# Reading an antibody interface with ribosomal protein bS16

Our target was small ribosomal subunit protein bS16 from Rickettsia felis: MAVKIRLARGGAKKRPFYRVVVANATAPRDGDFLEKVGTYNPMLASDNSERVVLKKDRIEYWLGTGAKPTERVAKFIEQAGVTLPEKVKKEMEVKAKNRKVRPSKKEAKEA

We started from this antibody Fv: VH: QVQLVQSGAEVKKPGSSVKVSCKASGGTLDDSFMHWVRQAPGQGLEWIGRIYWGVGFPNYNQKFKGRATITADKSTSTAYMELSSLRSEDTAVYYCARTIDDGRTYLAYWGQGTLVTVSS VL: QIQLTQSPSSLSASVGDRVTITCSASSSEGYMYWYQQKPGKAPKAWIYYTSNLASGVPSRFSGSGSGTDYTLTISSLQPEDFATYYCQQKYDTVLTFGGGTKVEIK

Structure prediction before any mutation:
């Protein structure tokens, strides 16, 4: 049974806005969550301080309980100056390496 | 078959506390919330709060924050709602209610209710 | 902090009548949920995701709506439909119920 820190889409429009939420890993992305711990507004410029707003003390609490941030949320957490657990840092490094190699199976039978 | 069985009716004096239990049977608890809803005589439904069974994390209606305490014991499949500093307006039937799965807010299963009467 | 306003607060109708209950939300939050409650009994889940009937709910019931305006409709009222109906919505982690609509048979 795992708890994740992830993005949940806000609004019903073409203007994406996200909540940073703590939720059960098996919950649907549009489903219920335990706590809202931040916001992410991709429409704002990258240097705008309101683009990513995090409740740092709540995030530290959940990380301490073993909650696992998604890769994108983990980057937001580091950018906000919060230290990630070493296991999370290692997982991010492994995923980054594996992303460079993506086999294509569709071209196996084109002739 | 999910079933929710609550503790019996209680009569309390103003200023005291009450703790209502709700035992769940059937189905899996780990991915669901247990909600608490009350209904004063002749009145509508009022949400008190909930608890996530997986890690025991509660959420509260701000109206009850500081007075309500919601807990859960997975080993006995029992949730509890404690309300302190009781007043006459806390006289109500208290229900536990449970979602089906995965974070939906649809209260699919309800307990039978527990009447709490607060009188001097 | 969603407010839900149900209309009417009560109504009387004859068996066979078409009955419509409305629920208006103070902001647009997605799905609406409905519950039926008879006197002395716990509420029962009735309609979920705005328009889906819960298990065992007769097909004379329907739900509709979007944005802030939602309805529950009984196409041909039956004596067993005498009850109070509540709408419900969630915002963030907080659930809100409407004030209820009491349906009485003439």
């Amino acid at each position: 049974m795992a708890v994740k820190i992830r993005l949940a889409r806000g609004g019903a429009k073409k203007r994406p806005f996200y909540r940073v939420v703590v939720a059960n890993a098996t919950a649907p992305r549009d489903g219920d969550f335990l706590e809202k711990v931040g916001t992410y507004n991709p429409m704002l410029a990258s240097d705008n301080s309101e683009r990513v707003v995090l409740k740092k003390d709540r995030i530290e609490y959940w990380l301490g309980t073993g909650a696992k941030p998604t890769e994108r949320v983990a980057k937001f957490i580091e950018q906000a100056g919060v230290t990630l657990p070493e296991k999370v840092k290692k997982e991010m490094e492994v995923k980054a390496k594996n992303r460079k190699v993506r086999p294509s199976k569709k071209e196996a039978k084109e002739a | 078959q999910v079933q929710l069985v609550q503790s019996g009716a209680e009569v309390k004096k103003p200023g005291s506390s009450v703790k209502v239990s709700c035992k769940a049977s059937g189905g899996t608890l780990d991915d669901s919330f247990m909600h608490w809803v009350r209904q004063a005589p002749g009145q509508g439904l009022e949400w008190i709060g909930r608890i996530y069974w997986g890690v025991g994390f509660p959420n509260y209606n701000q109206k009850f924050k500081g007075r309500a305490t919601i807990t859960a014991d997975k080993s006995t499949s029992t949730a509890y709602m404690e309300l302190s500093s009781l007043r006459s307006e806390d006289t109500a039937v208290y229900y536990c209610a449970r979602t089906i799965d995965d974070g939906r807010t649809y209260l699919a299963y309800w307990g039978q209710g527990t009447l709490v009467t607060v009188s001097s | 902090q969603i407010q839900l306003t149900q209309s009417p607060s009560s109504l009387s109708a004859s068996v066979g009548d078409r009955v419509t209950i409305t629920c208006s939300a103070s902001s647009s939050e997605g799905y609406m949920y409905w519950y039926q409650q008879k006197p002395g009994k716990a509420p029962k889940a009735w309609i979920y995701y705005t328009s889906n009937l819960a298990s065992g709910v007769p097909s004379r019931f329907s739900g509709s709506g979007s944005g802030t305006d939602y309805t529950l409709t009984i196409s041909s009222l039956q004596p067993e439909d005498f009850a109070t109906y509540y709408c419900q919505q969630k915002y963030d982690t907080v659930l809100t119920f409407g004030g209820g609509t009491k349906v009485e048979i003439k």

All the structures and binding effects here were model predictions, and experiments might tell a different story.

## The heavy chain near target N24 and W62

We began with D to W at heavy position 31, numbering sequentially along each chain. The aspartate had made a hydrogen bond to target N24. Predicted binding was essentially unchanged, so the starting antibody remained our working design. The tryptophan lay against target M1, N24 and T26, but the hydrogen bond was gone, as was some packing on target F33, E35 and W62. The gains and losses may simply have cancelled.

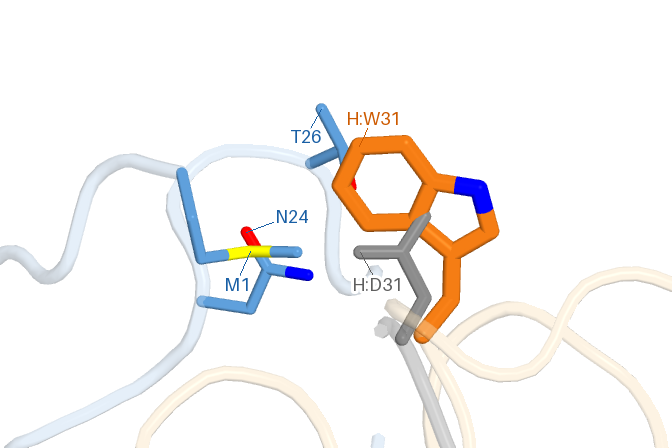
D to W at heavy position 31, with the old side chain in gray, the new one in orange, and target M1, N24 and T26 in blue. The close-ups each come from a single predicted structure, whose polar contacts are dashed; only those that persist from model to model count as bonds in the text.

Next came F to I at heavy position 57, where the phenylalanine had rested against target L34, E35 and W62. This mutant was predicted to bind far more weakly and was dropped. It could not be placed reliably on the target, so we had no new contacts to read. Both side chains were hydrophobic, which suggested that shape mattered: a branched chain might have been a poor substitute for a flat ring.

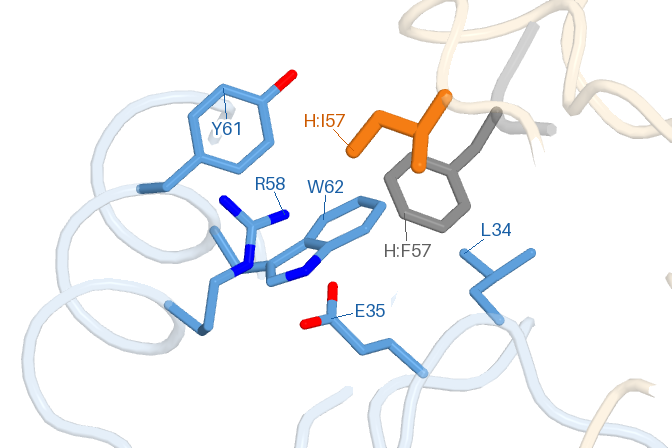
F to I at heavy position 57, beside target L34, E35 and W62.

One residue earlier, we had G to L at heavy position 56. The glycine had made no consistent contact with the target. The mutant ranked slightly higher and became the working design. The leucine made no consistent contact either, so the contacts left this small gain unexplained.

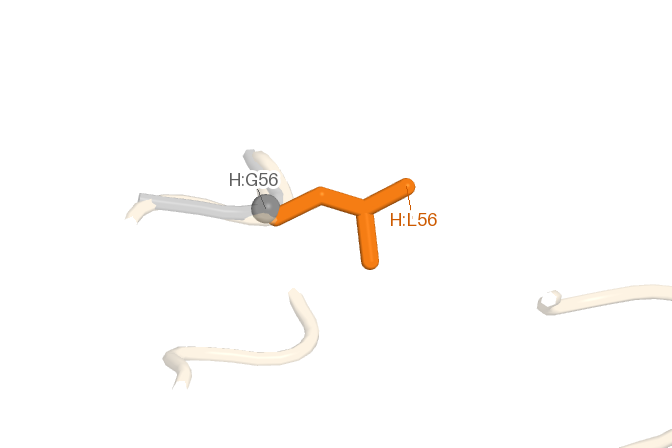
G to L at heavy position 56, with no target residue near enough to draw.

## The loops around target D32 and L34

Four heavy-chain edits then came together: F to Y at position 33, Y to F at 52, T to D at 105 and L to S at 107. Heavy F33 had packed against target D32 and L34, while heavy Y52 had touched target L34 and N24, hydrogen-bonding to the latter. Heavy T105 had only grazed target D32, and heavy L107 had no regular partner.

Predicted binding stayed about the same, and none of the edits was kept. The antibody shifted on the target. Heavy Y33 hydrogen-bonded to target D32 while still touching L34, heavy F52 met target V3, N24 and L34, and heavy D31 switched its hydrogen bond from target N24 to T26. It looked like an exchange of comparable interactions.

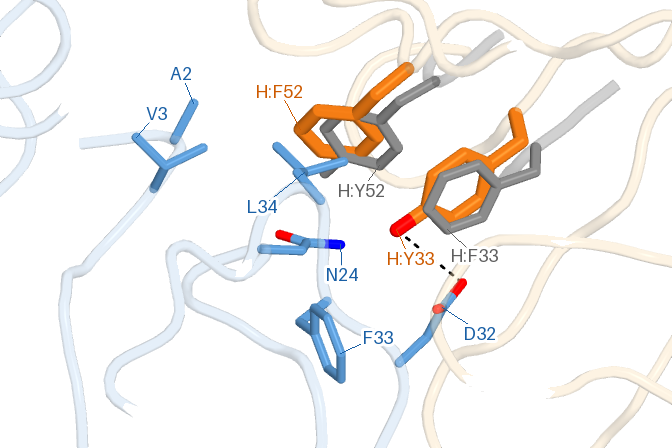
Y to F at heavy position 52 and F to Y at heavy position 33, with target V3, N24, D32 and L34.

What about G to D at heavy position 103? In the working design, this glycine only brushed target D32. The mutant ranked about level and was set aside. The aspartate leaned on target P28, and heavy D102 took over the hydrogen bond to target N24 from heavy D31, while heavy Y52 lost its packing there. Apparently the contacts had been redistributed without much profit.

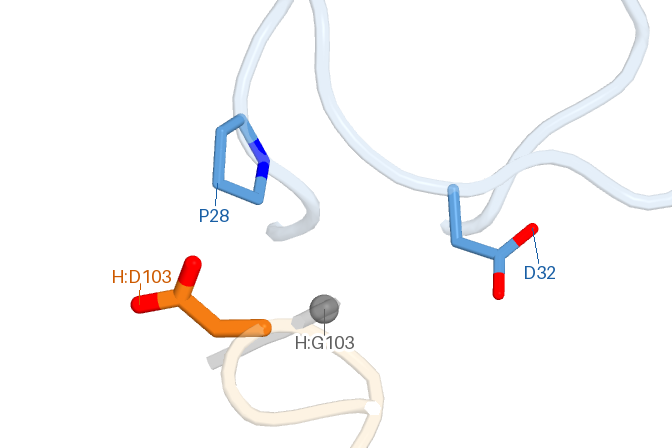
G to D at heavy position 103, near target P28 and D32.

We returned to heavy position 57 with F to W. At this stage the phenylalanine touched target L34 and W62. Predicted binding was sharply reduced, and the phenylalanine stayed. No dependable binding arrangement emerged, but alongside the isoleucine result, this suggested that being hydrophobic or even aromatic was not enough. The double ring of tryptophan may have been too bulky.

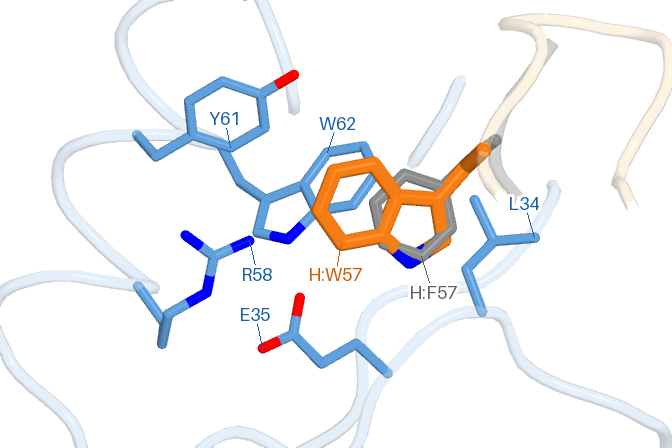
F to W at heavy position 57, facing target L34, E35 and W62.

Another mutant combined F to T at heavy position 57, N to V at heavy 59, T to K at heavy 105 and K to Y at light 90. Heavy F57 had sat against target L34 and W62, and heavy N59 had hydrogen-bonded to the backbone of target L34. Target D32 had been lightly touched by heavy T105 and held in a salt bridge by light K90.

This was expected to be a much weaker binder, and it was discarded. Its position on the target was uncertain. Removing a ring, a hydrogen-bonding amide and a salt-bridge partner at once was plausibly too much, though we could not apportion the blame.

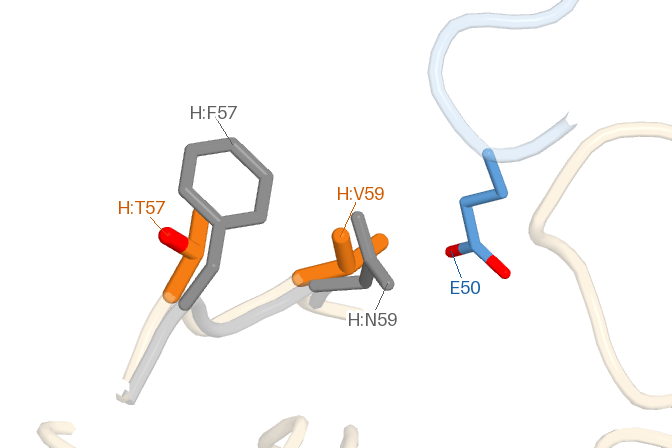
F to T at heavy position 57 and N to V at heavy position 59, with target E50 drawn and the earlier antibody overlaid on the mutant's pose.

Then came Y to F at heavy position 52, G to D at heavy 103, R to D at heavy 104 and M to I at light 32. Heavy Y52 had contacted target N24 and L34, with a hydrogen bond to the former. Heavy G103 and R104 had skimmed target D32, and light M32 had no stable contact.

The mutant ranked far lower and went no further. Without a trustworthy structure, we could only suspect charge: the edits made heavy positions 101 to 104 all aspartate, a run that might have repelled target D32 or distorted the loop.

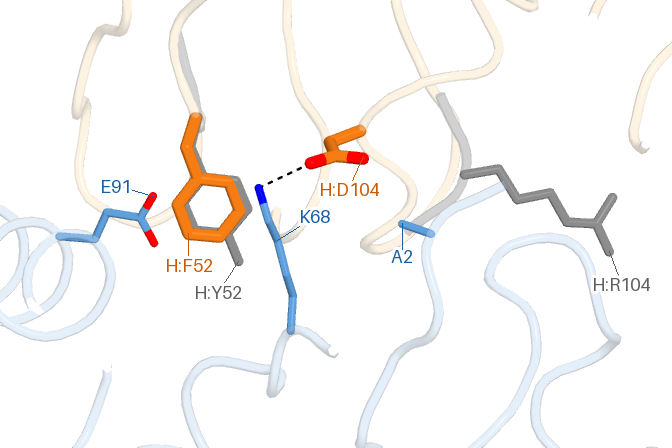
Y to F at heavy position 52 and R to D at heavy position 104, with target A2, K68 and E91 drawn and the earlier antibody overlaid on the mutant's pose.

The next set was F to L at heavy position 33, F to I at heavy 57, N to F at heavy 59 and Y to Q at light 91. The old heavy residues had all engaged target L34, with heavy F33 also reaching target D32 and heavy F57 reaching target W62. Light Y91 had scarcely met target R19.

The modelled interface deteriorated severely, leaving no reliable placement, and the working design stood. Isoleucine at heavy 57 had been very damaging alone and could have accounted for this, so we learned little about its companions.

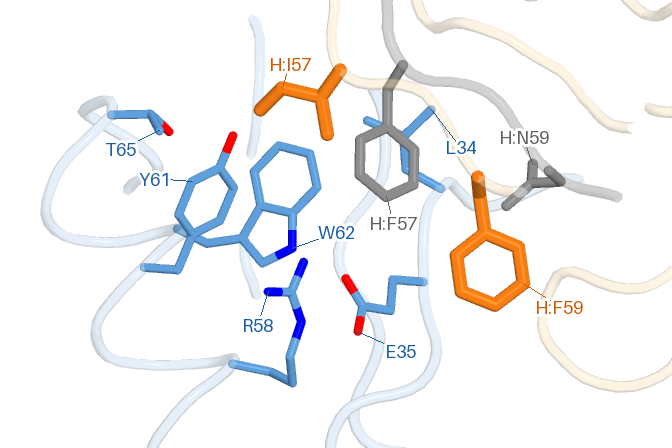
F to I at heavy position 57 and N to F at heavy position 59, with target L34, E35, W62 and T65.

## Light CDR3 and the neighbouring heavy loops

On the light chain we had L to V at position 95, where the leucine had no persistent contact with the target. This mutant was predicted to bind more tightly and became the working design.

The valine did not engage the target either, but contacts changed elsewhere. Heavy D31 gained a hydrogen bond to target T26, heavy R104 gained one to the backbone of target D30, and light T93 reached target L34. Heavy Y52 lost its hydrogen bond to target N24. Perhaps the smaller side chain let the surrounding loops settle differently.

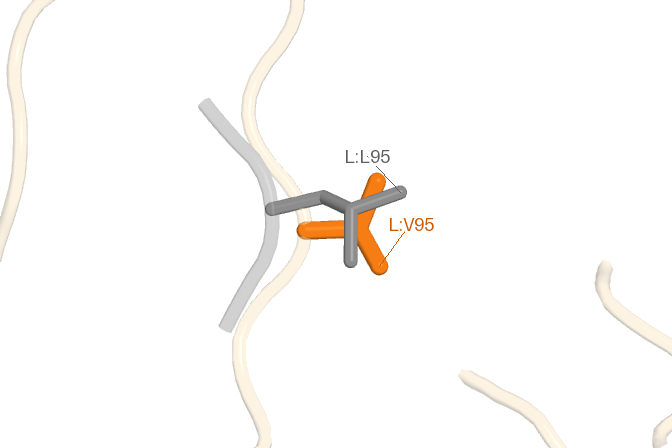
L to V at light position 95, with no target residue close enough to show.

Now Y to F at heavy position 52 appeared on its own. The tyrosine had been lying against target N24 and L34. Predicted binding was little changed, and the edit was not retained. The phenylalanine kept the same packing, suggesting that the hydroxyl was dispensable. Elsewhere, heavy T105 bonded to target D32 and light D92 paired with target K36, while heavy D31 and R104 lost their recently gained hydrogen bonds.

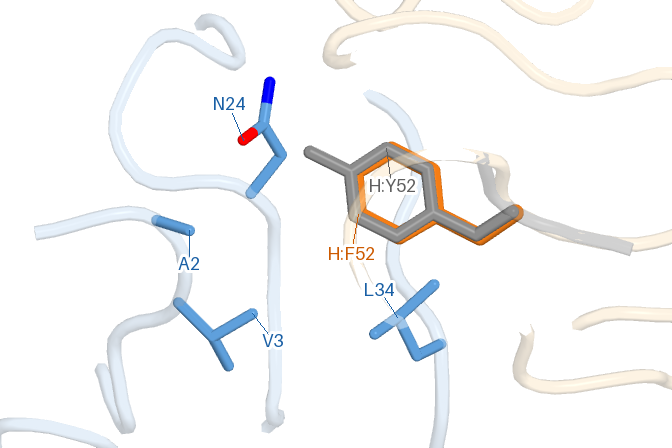
Y to F at heavy position 52, among target A2, V3, N24 and L34.

The following edit was T to P at light position 93, whose threonine had nestled against target F33 and L34. A much weaker binder was expected, so the threonine remained. The complex was too uncertain to interpret. Proline, with its restricted backbone and missing amide hydrogen, may have bent this loop out of its binding shape.

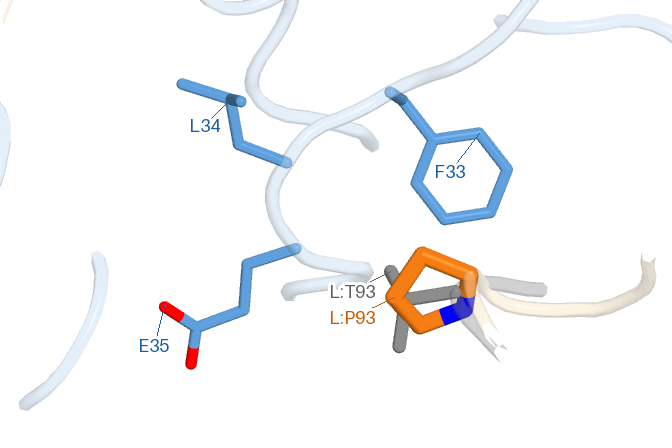
T to P at light position 93, next to target F33, L34 and E35.

## The target's T26 to P28 loop and the surrounding surface

We met G to D at heavy position 103 again, but by now the glycine formed a backbone-to-backbone hydrogen bond with target D32. This time predicted binding was reduced, and the edit was rejected.

The aspartate again touched target P28, the backbone bond disappeared and the antibody shifted. New contacts formed with target M1, N24 and A27, but heavy D31, V55 and R104 let go of target T26, W62 and P28, respectively. The same edit probably cost more here because it had a better arrangement to disturb.

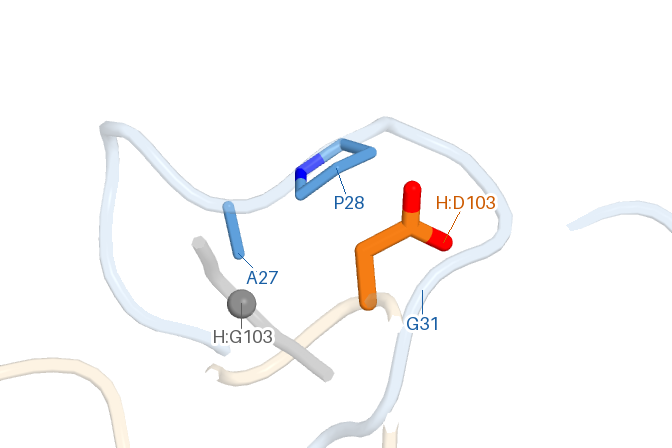
G to D at heavy position 103, alongside target A27, P28 and G31.

A further heavy-chain mutant carried Y to F at position 52, F to H at 57, D to T at 102 and G to D at 103. Heavy Y52 had touched target N24 and L34, and heavy F57 had touched target L34 and W62. Heavy D102 had just reached target P28, and heavy G103 had its backbone bond to target D32. The modelled interface improved, and all four edits entered the working design.

Heavy F52 and H57 preserved the old packing, and the histidine added a hydrogen bond to the backbone of target L34. Heavy T102 tucked against target N24 and A27, hydrogen-bonding to target T26 and to the backbones of T26 and A27. Heavy D103 traded the backbone bond for contact with target P28. Light D92 gained a salt bridge to target K36, while heavy D31 and R104 lost contacts.

The threonine, offering both a methyl group and a hydroxyl, seemed well suited to this loop and may have offset the cost of heavy D103. It was never tried alone, however, so the gain belonged to the combination.

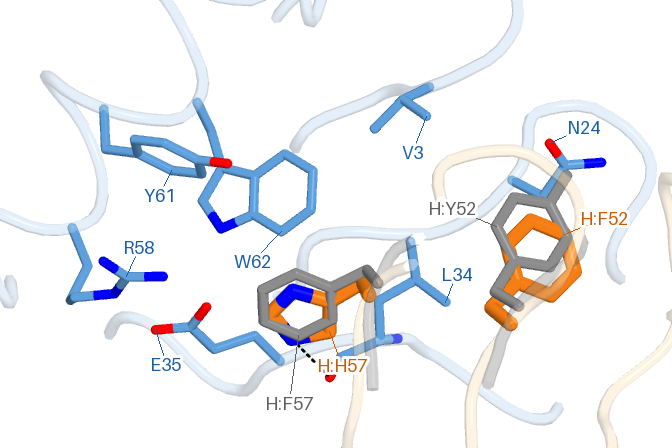
F to H at heavy position 57 and Y to F at heavy position 52, with target N24, L34, E35 and W62.

We then had Y to E at light position 91, where the tyrosine had made glancing contact with target R19. The ranking hardly moved, and the tyrosine was kept. Despite its complementary charge, the glutamate found no steady partner. Light S28 and T93 gained contacts with target A12 and L34, perhaps balancing the loss of heavy V55's packing and heavy H57's hydrogen bond.

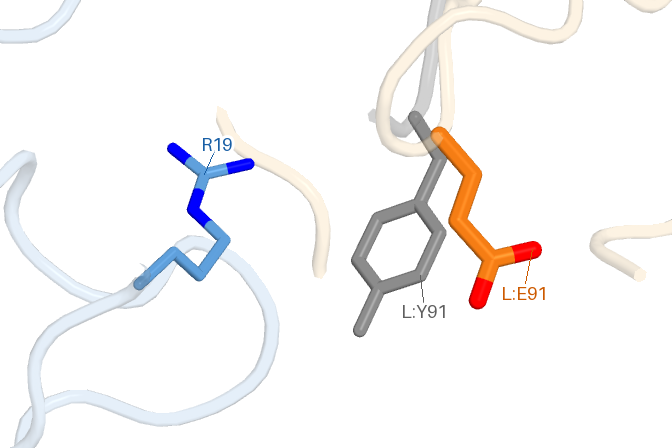
Y to E at light position 91, shown with target R19.

And H to F at heavy position 57? The histidine had packed against target L34 and W62 and bonded to the backbone of L34. Predicted binding was effectively unchanged, so the histidine stayed. The phenylalanine kept the packing without that bond, with small rearrangements elsewhere. This suggested that the single ring was what mattered, and that the histidine had not driven the earlier gain.

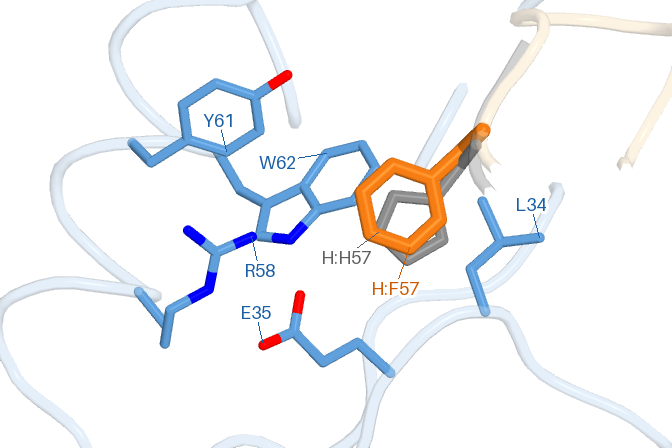
H to F at heavy position 57, beside target L34, E35 and W62.

## The interface as a whole

The best design carried heavy F52, L56, H57, T102 and D103, together with light V95: VH: QVQLVQSGAEVKKPGSSVKVSCKASGGTLDDSFMHWVRQAPGQGLEWIGRIFWGVLHPNYNQKFKGRATITADKSTSTAYMELSSLRSEDTAVYYCARTIDTDRTYLAYWGQGTLVTVSS VL: QIQLTQSPSSLSASVGDRVTITCSASSSEGYMYWYQQKPGKAPKAWIYYTSNLASGVPSRFSGSGSGTDYTLTISSLQPEDFATYYCQQKYDTVVTFGGGTKVEIK

It ranked far higher than the starting antibody, although its interface was predicted with only moderate confidence.

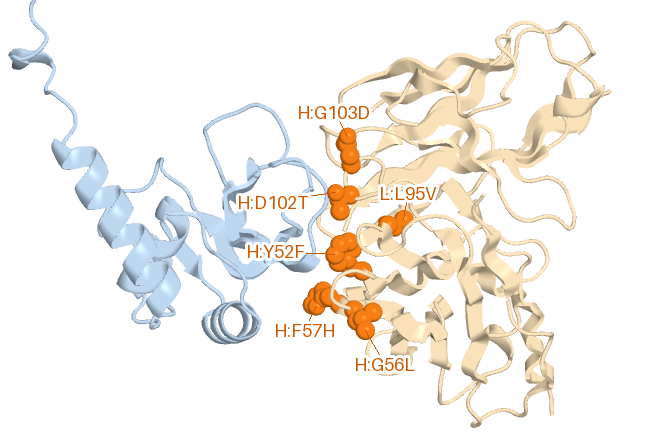
The final complex, with the target in pale blue, the antibody in pale orange and the side chains that differ from the start as orange spheres.

So what did this target want? The predictions favored aromatic rings at heavy 33, 52 and 57, gathered around target L34. Heavy 57, which also met target W62, called for a single flat ring, F or H, while heavy 52 accepted Y or F.

The favored design also paired target D32 with positive charges at heavy R50 and light K90, and target R19 and K36 with the negative light D92. The amide of heavy N59 held the backbone of target L34, light T93 rested on target F33, and the small, polar heavy T102 engaged target T26 and A27. Of these, only light T93 was edited alone, so the other roles rested mainly on modelled contacts. Away from the target, the predictions preferred V to L at light 95 and, slightly, L to G at heavy 56.

They argued against isoleucine or tryptophan at heavy 57, proline at light 93 and, more tentatively, a run of acidic residues in heavy CDR3. They also discouraged giving up heavy G103's backbone bond to target D32 unless accompanying edits made up for it.